Notebook: a 64-residue minibinder against an Alba-like domain protein

The target is the DNA/RNA-binding protein Alba-like domain-containing protein from Coccomyxa viridis.

Target sequence: MAQDGQPSSSQHPATILVSSTRKPMSYINLAKRFLSEHGEVHLSALGVAIGPMVTVAEILKSRELAVVSRLRTSLEDVTVDQRLREKPKMDIILTKSASFDAVISQESSEGKSNRHQEQPEDEPSGS

Starting binder: MSEEEAEIYIELLERLLSEYELEAAKNRGSEPEAEKYRERHARFLEALIREFREEFEEEEEEES

The predicted pose of the binder on its target:
Amino acid sequence: MAQDGQPSSSQHPATILVSSTRKPMSYINLAKRFLSEHGEVHLSALGVAIGPMVTVAEILKSRELAVVSRLRTSLEDVTVDQRLREKPKMDIILTKSASFDAVISQESSEGKSNRHQEQPEDEPSGS
Amino acid sequence: MSEEEAEIYIELLERLLSEYELEAAKNRGSEPEAEKYRERHARFLEALIREFREEFEEEEEEES
Repeated sequence: MAQDGQPSSSQHPATILVSSTRKPMSYINLAKRFLSEHGEVHLSALGVAIGPMVTVAEILKSRELAVVSRLRTSLEDVTVDQRLREKPKMDIILTKSASFDAVISQESSEGKSNRHQEQPEDEPSGS
Repeated sequence: MSEEEAEIYIELLERLLSEYELEAAKNRGSEPEAEKYRERHARFLEALIREFREEFEEEEEEES
């Protein structure tokens, strides 16, 4: 019997489904981690969540952490209140900029991510 | 969502989409492909503006 070889989640491991119920900074931090680990991050959002998603993408671009590699827009049929509606959907693939490593290193040495917080255990988390 | 927030999101989106359309034209050197992105993006923005408008206009006006 050949093994299936397909994981239970066949989407990209660097995919972030953006919603408006979470803090934007947590998406930015997660995206920075995915860029570091995978070299790319895939953002996806439906409906009004597209606004916050574009804000995250613009922050990553303006800080020179990422560049847009691919952008897709579409209309997706969804059922809202037992009615079929077309909702806008957007997918953005961002990749590491040439300056990603330098910018991440600069942010750490500026100390603004520490902000005088107490150091818990295990301070180093790897780069 | 406030109307002001929606305006900010649309402005950011228009800039991002316009940059992407310009890059697509440069990479492919094809005006028809750039035109397809512009048309698709315009329809997408119209749908998104409708979503934002519905969120801040409140559906309750039909109840009260």

The structures here are computed, and so is every outcome, which reflects how a structure prediction model rates the interface; nothing has been confirmed by experiment.

The first variant carries two mutations in the binder's first helix, Glu23 to Arg and Asn27 to Arg. Were the binder to take these on, the predicted result would be no real change in binding. Neither original residue has a steady contact with the target. Arg23 only grazes the target's Val68, on a strand, and Arg27 still reaches nothing. Two added positive charges with no acidic partner probably have little to offer here. The starting design remains the best design so far.

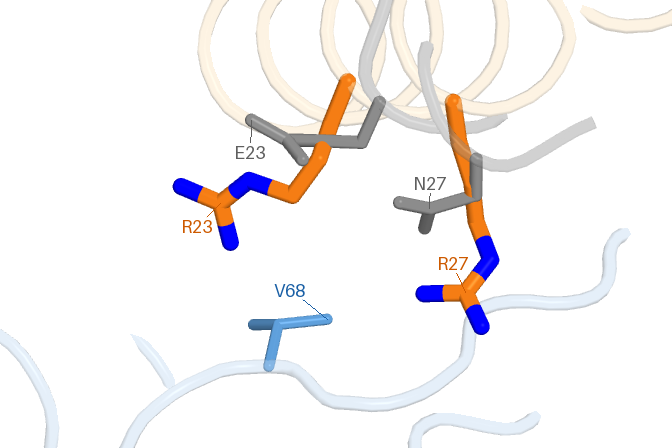
Glu23 to Arg and Asn27 to Arg, with the target's Val68 in blue, the old side chains in gray and the new ones in orange. Here and below, any dashes link polar atoms that lie close in one sampled model; a bond that most other predictions lack is treated as absent in the text.

The next variant combines Tyr9 to Phe and Leu16 to Ile, both in helix 1. Binding to the target is predicted to suffer a loss relative to the best design so far. Tyr9 sits against the target's Gly51 and Pro52. Phe9 keeps Gly51 but trades Pro52 for Ile50 and Val54. Leu16 covers the target's Lys61 and Leu71, while Ile16 has only a light touch on Leu71. Elsewhere, the salt bridge from binder Glu19 to Lys61 disappears. The lost contacts plausibly explain the drop, though the two mutations cannot be separated. The variant is set aside.

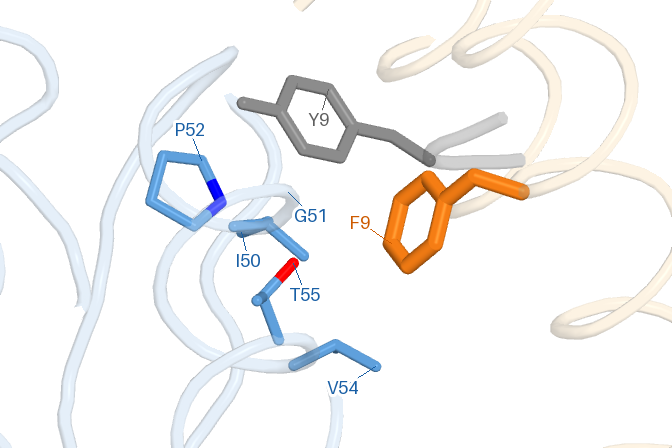
Tyr9 to Phe, shown with the target's Ile50, Gly51, Pro52, Val54 and Thr55.

Log entry: Glu23 to Arg with Glu51 to Asp, against the best design so far, predicted equivalent. Arg23 now makes a hydrogen bond to the backbone of the target's Val68. In helix 2, Glu51 forms salt bridges with the target's Arg85 and Lys87 and also lies against Lys87 and Pro88; the shorter Asp51 keeps only the Lys87 salt bridge. The new hydrogen bond may offset what Asp51 gives up. The best design so far stays as it was.

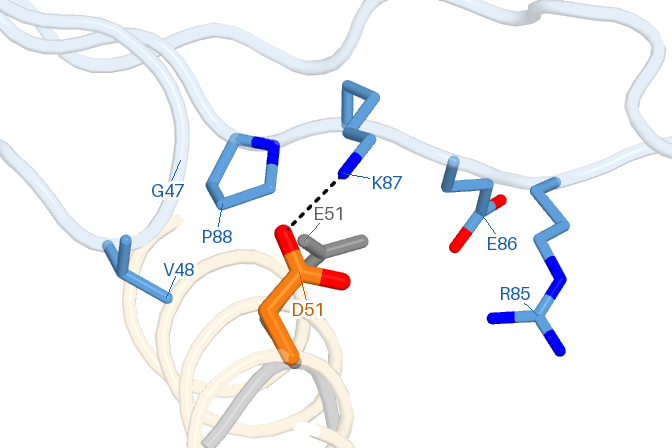
Glu51 to Asp, shown with the target's Gly47, Val48, Arg85, Glu86, Lys87 and Pro88.

Two mutations near the end of helix 2 come next, Glu54 to Asn and Glu59 to Lys. The predicted interaction between the target and this variant is essentially unaffected. Glu54 has a salt bridge with the target's Arg85, which uncharged Asn54 merely brushes. Glu51 loses its own bridge to Arg85, while binder Leu12 gains contact with the target's Glu58. Residue 59 touches nothing in either form. The gain at Leu12 may compensate for the weaker charge pairing. Nothing is carried forward.

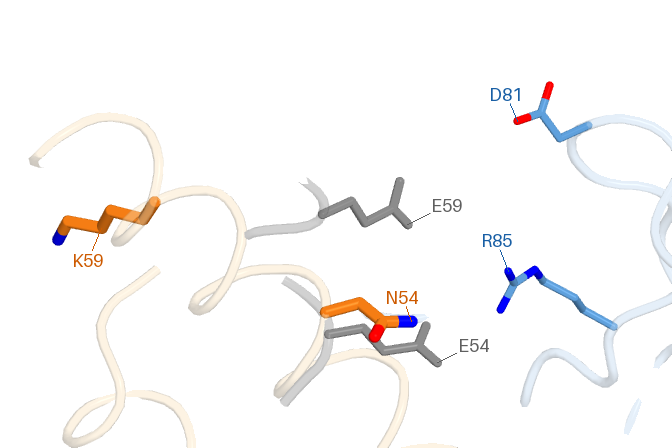
Glu54 to Asn and Glu59 to Lys, shown with the target's Asp81 and Arg85.

Here Tyr20 becomes Val and His41 becomes Gln. Once both mutations are made, the interaction with the target is predicted to be severely undermined, a large loss. Tyr20, in helix 1, lies over the target's Val68, Arg70 and Leu71 and makes a hydrogen bond to the backbone of Leu71. His41, in helix 2, rests on Thr73. The model gives no trustworthy placement for the variant, so its contacts cannot explain the loss or divide it between the two positions. The variant is dropped.

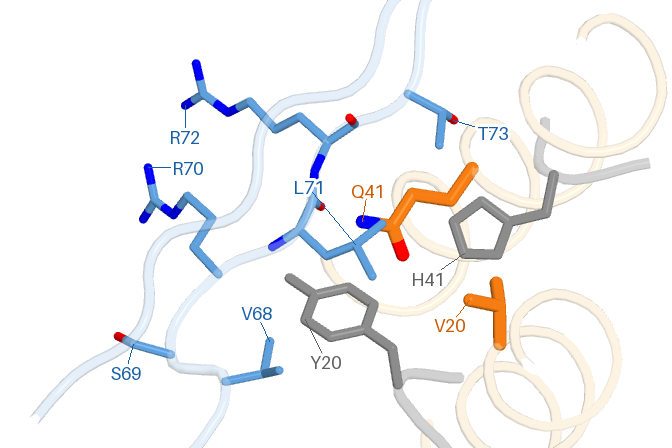
Tyr20 to Val and His41 to Gln, laid onto the earlier design's pose, with the target's Val68, Ser69, Arg70, Leu71, Arg72 and Thr73.

Next are Leu13 to Glu and Glu19 to Gln, both in helix 1. One would expect this variant to bind the target more weakly than the best design so far. Leu13 sits among the target's Ile50, Val54 and Met90, a greasy pocket where a negative charge is probably unwelcome. Gln19 also lacks the charge that Glu19 uses to pair with Lys61. Again no reliable pose is available, and the two effects remain mixed. The best design so far is unchanged.

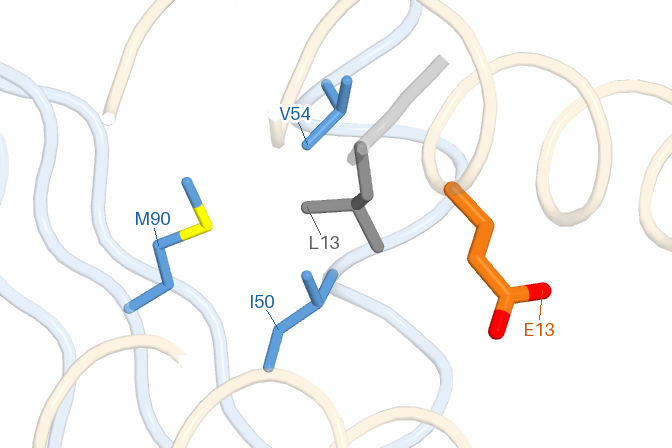
Leu13 to Glu, laid onto the earlier design's pose, with the target's Ile50, Val54 and Met90.

Two of the same positions return with different side chains, Leu13 to Val and Tyr20 to Ser. Were the binder to take on this pair, the predicted result would be an improvement in binding. Val13 remains greasy but keeps only Val54, and Ser20 keeps only Leu71. Around them, Leu12 gains Val54 and Glu58, and Arg43 gains Leu75. Against that, Leu17 loses Leu71, Glu51 its bridge to Lys87, and Glu55 its contact with Val48. Smaller side chains may let the helix settle so that Leu12 fits better, but the pair cannot be split. This variant becomes the best design so far.

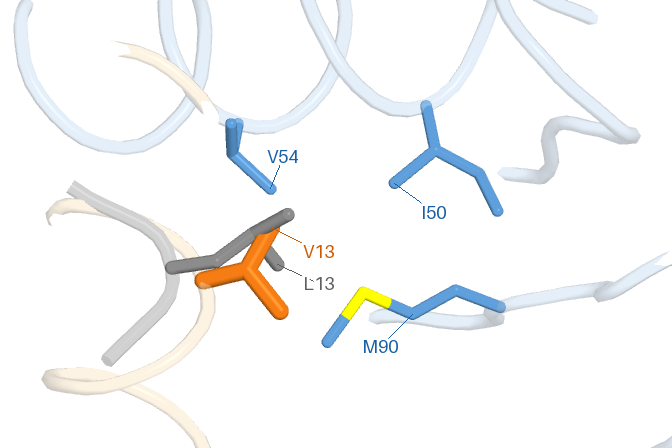
Leu13 to Val, shown with the target's Ile50, Val54 and Met90.

On that new background, Glu23 to Arg is tried with Glu61 to Ala. Binding to the target is examined, and the predicted result is a gain over the best design so far. Glu23 had just grazed the target's Ser69; Arg23 lies against Val68. Residue 61, in the acidic tail of helix 2, touches nothing before or after. Arg43 loses its contact with Leu75 and its salt bridge with Glu86. The contacts do not clearly account for the gain, particularly as Arg23 brought none in two earlier pairings. Both mutations are carried forward.

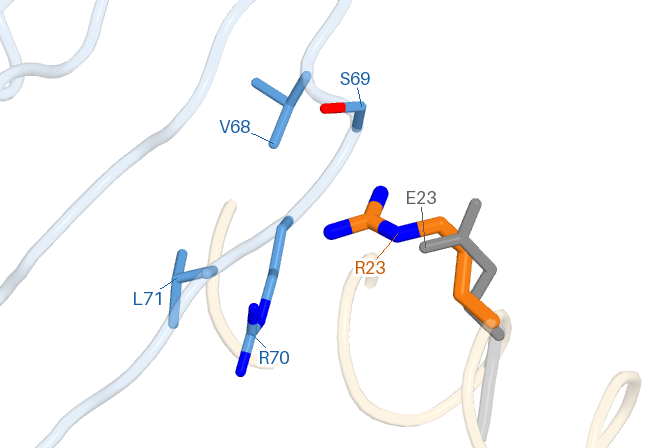
Glu23 to Arg, shown with the target's Val68, Ser69, Arg70 and Leu71.

Log entry: Ile8 to Glu with Tyr9 to Gln, against the best design so far, predicted worse. Residue 8 has no steady contact in either form. Gln9 stays near the target's Gly51 but loses Pro52, as Phe9 did. A flexible polar side chain is probably a poor replacement for the tyrosine ring against proline, although Glu8 may contribute to the loss. The pair is not kept.

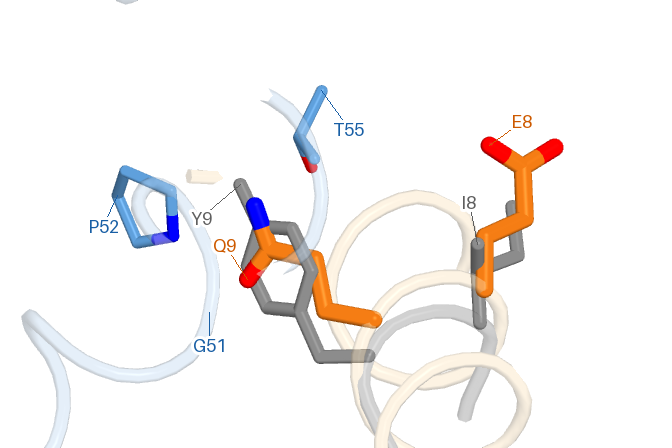
Ile8 to Glu and Tyr9 to Gln, shown with the target's Gly51, Pro52 and Thr55.

Tyr9 to Gln appears again, now with Glu51 to Asp. The predicted interaction between the target and this variant suffers. Gln9 once more keeps Gly51 and gives up Pro52. Asp51 holds its salt bridge with the target's Lys87 but no longer lies against Lys87 and Pro88. The missing ring at position 9 is a likely contributor, since this glutamine has now accompanied a loss twice. The best design so far stands.

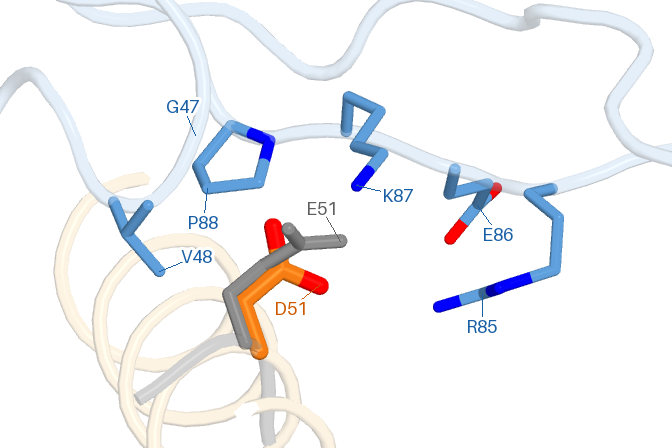
Glu51 to Asp, shown with the target's Gly47, Val48, Arg85, Glu86, Lys87 and Pro88.

Glu51 to Asp is now paired with Phe56 to Val, with Tyr9 left intact. Once these mutations are made, the interaction with the target is predicted to be strengthened. Asp51 forms salt bridges with both Arg85 and Lys87, where Glu51 had reached only Lys87, though it gives up the contact with Pro88. Residue 56 touches nothing in either form. A second charge pair may help, but the share due to Val56 is unknown. This variant is the new best design so far.

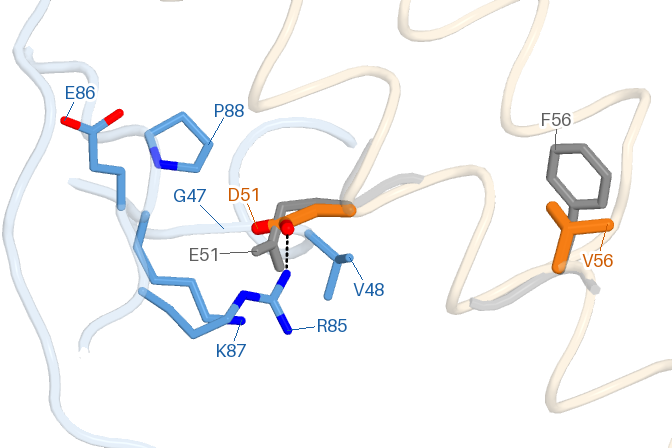
Glu51 to Asp and Phe56 to Val, shown with the target's Gly47, Val48, Arg85, Glu86, Lys87 and Pro88.

The next variant has Tyr9 to Gln and Phe44 to Val. One would expect it to bind the target more weakly than the best design so far. Phe44, in helix 2, spans the target's Ile50, Thr73, Pro88, Lys89 and Met90. The smaller Val44 reaches Thr73, Ser74 and Leu75 instead. New contacts from Leu16 to Met90 and Arg43 to Leu75, and a hydrogen bond from Tyr37 to the backbone of Leu71, evidently do not make up the difference. Gln9 loses Pro52 again. Losing both aromatic rings probably matters, in unknown proportion. The variant is not adopted.

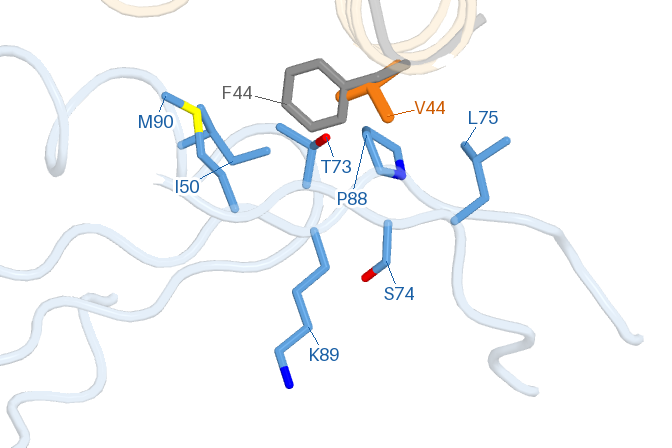
Phe44 to Val, shown with the target's Ile50, Thr73, Ser74, Leu75, Pro88, Lys89 and Met90.

Tyr9 to Asp and Arg40 to Asp come together. Were the binder to take them on, the predicted result would be a loss of binding. Asp9 retains Gly51 but not Pro52, and its small charged side chain cannot replace the aromatic surface. Position 40 only skims the target's Thr73 in either form, so its contacts say little about its part in the result. The earlier design is retained.

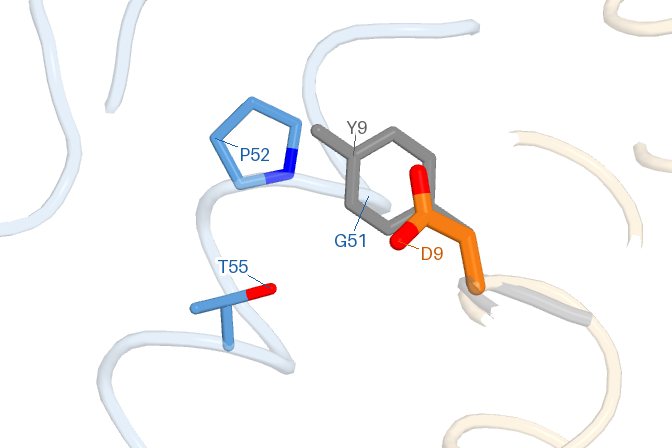
Tyr9 to Asp, shown with the target's Gly51, Pro52 and Thr55.

Now Leu12 becomes Gln and Phe52 becomes Ile. Binding to the target is examined, and the predicted result is a loss relative to the best design so far. Leu12 lies against the target's Val54 and Glu58; Gln12 swaps both for a hydrogen bond to Thr55. Phe52 covers Val48, which Ile52 hardly meets. Leu16 gains Leu71 and Ile92, but without an overall benefit. Reduced greasy contact at both sites is the likely reason. Neither mutation is kept.

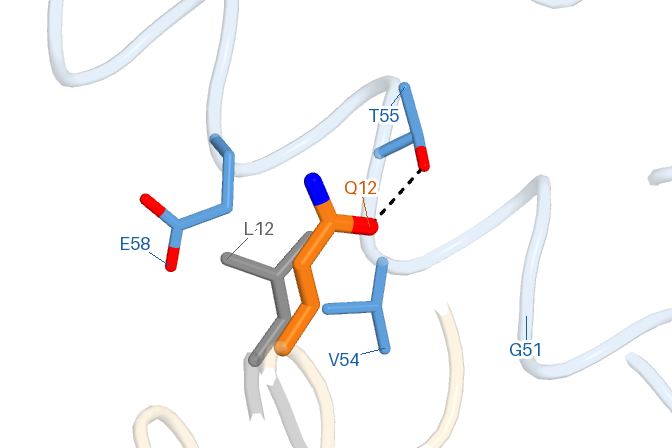
Leu12 to Gln, shown with the target's Gly51, Val54, Thr55 and Glu58.

Log entry: Tyr37 to Glu with Glu55 to Asp, against the best design so far, predicted better. Residue 37, in helix 2, has no steady contact before or after. Asp55 rests on the target's Val48 just as Glu55 did. The contacts therefore leave the gain unexplained. Both mutations are carried forward in a new best design so far.

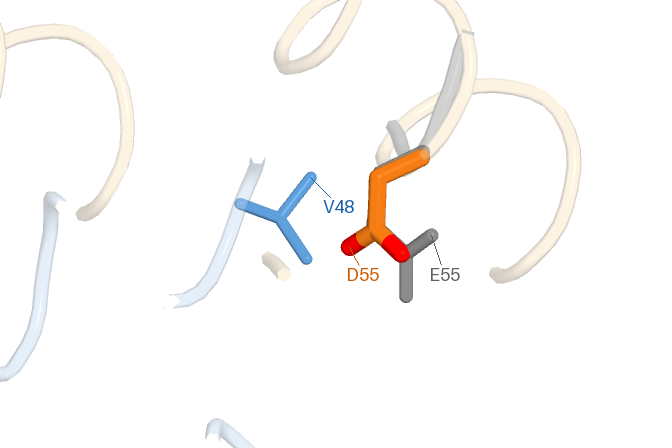
Glu55 to Asp, shown with the target's Val48.

Lys26 to Arg and His41 to Asn follow. The predicted interaction between the target and this variant is about the same. Residue 26 touches nothing in either form and keeps its positive charge. His41 rests against the target's Thr73, while Asn41 makes a hydrogen bond to it. One polar contact probably stands in for the other. The best design so far does not change.

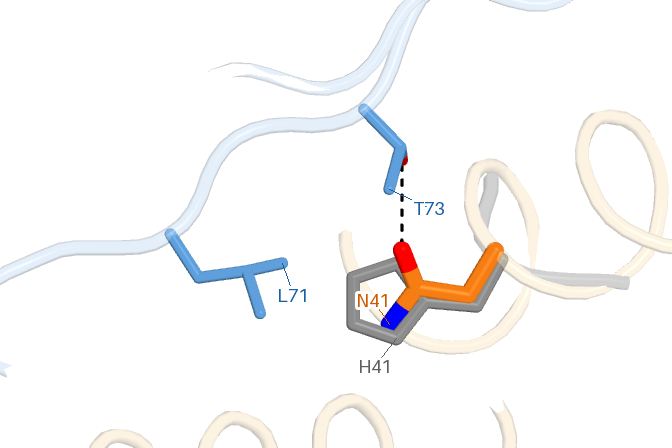
His41 to Asn, shown with the target's Leu71 and Thr73.

His41 to Asn is tried again, this time with Glu5 to Gln. Once both are made, the interaction with the target is predicted to be preserved much as in the best design so far. Asn41 repeats its hydrogen bond to Thr73, and residue 5 remains clear of the target. This fits the idea that either polar side chain can serve at position 41. The variant is not carried forward.

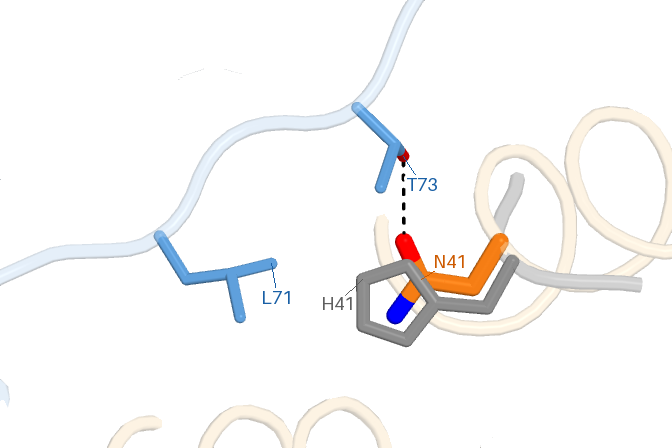
His41 to Asn, shown with the target's Leu71 and Thr73.

The overall best is the variant that introduced Glu37 and Asp55, on top of Val13, Ser20, Arg23, Asp51, Val56 and Ala61. It is predicted to be far better than the starting design.

Final design: MSEEEAEIYIELVERLLSESELRAAKNRGSEPEAEKERERHARFLEALIRDFREDVEEEEAEES

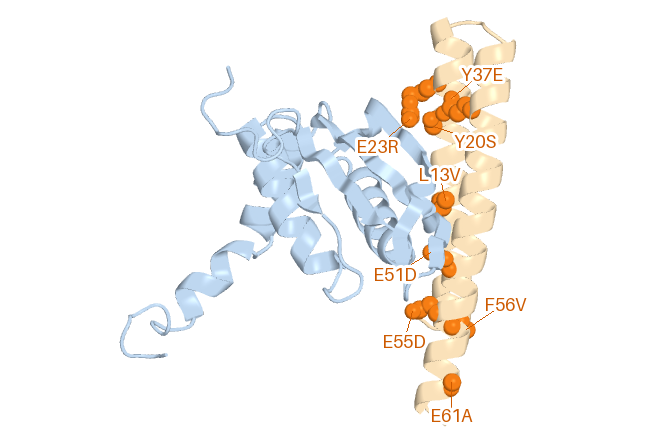
The whole final complex, with the target in pale blue, the binder in pale orange and the side chains that differ from the start as orange spheres.

The predictions favor a binder that lays two helices over a greasy patch edged with charge. Position 9 wants tyrosine against Gly51 and Pro52: Phe, Gln and Asp all lose Pro52 and all come out worse, though always beside a second mutation. Positions 12, 44 and 52 appear to want greasy side chains, large and aromatic at 44 and 52, with the same caution about paired changes. Position 13 suits a modest greasy residue near Val54; a charge there is best avoided. At position 20, serine is accepted within a winning pair and valine fails within a losing one, so size alone is no guide.

Along the edge, acidic side chains suit the target's basic residues: Glu19 faces Lys61, while Asp51 and Glu54 face Arg85, with Asp51 also reaching Lys87. Aspartate at 51 has had mixed fortunes depending on its partner mutation, and Asn54 cost little, so no single charge pair looks decisive. Position 41 takes His or Asn beside Thr73. Binder Arg50 still lies near the target's Arg85, a like-charge approach generally worth avoiding. The gains that came with changes at 23, 37, 55, 56 and 61 are not explained by contacts, and are better treated as leads than as rules.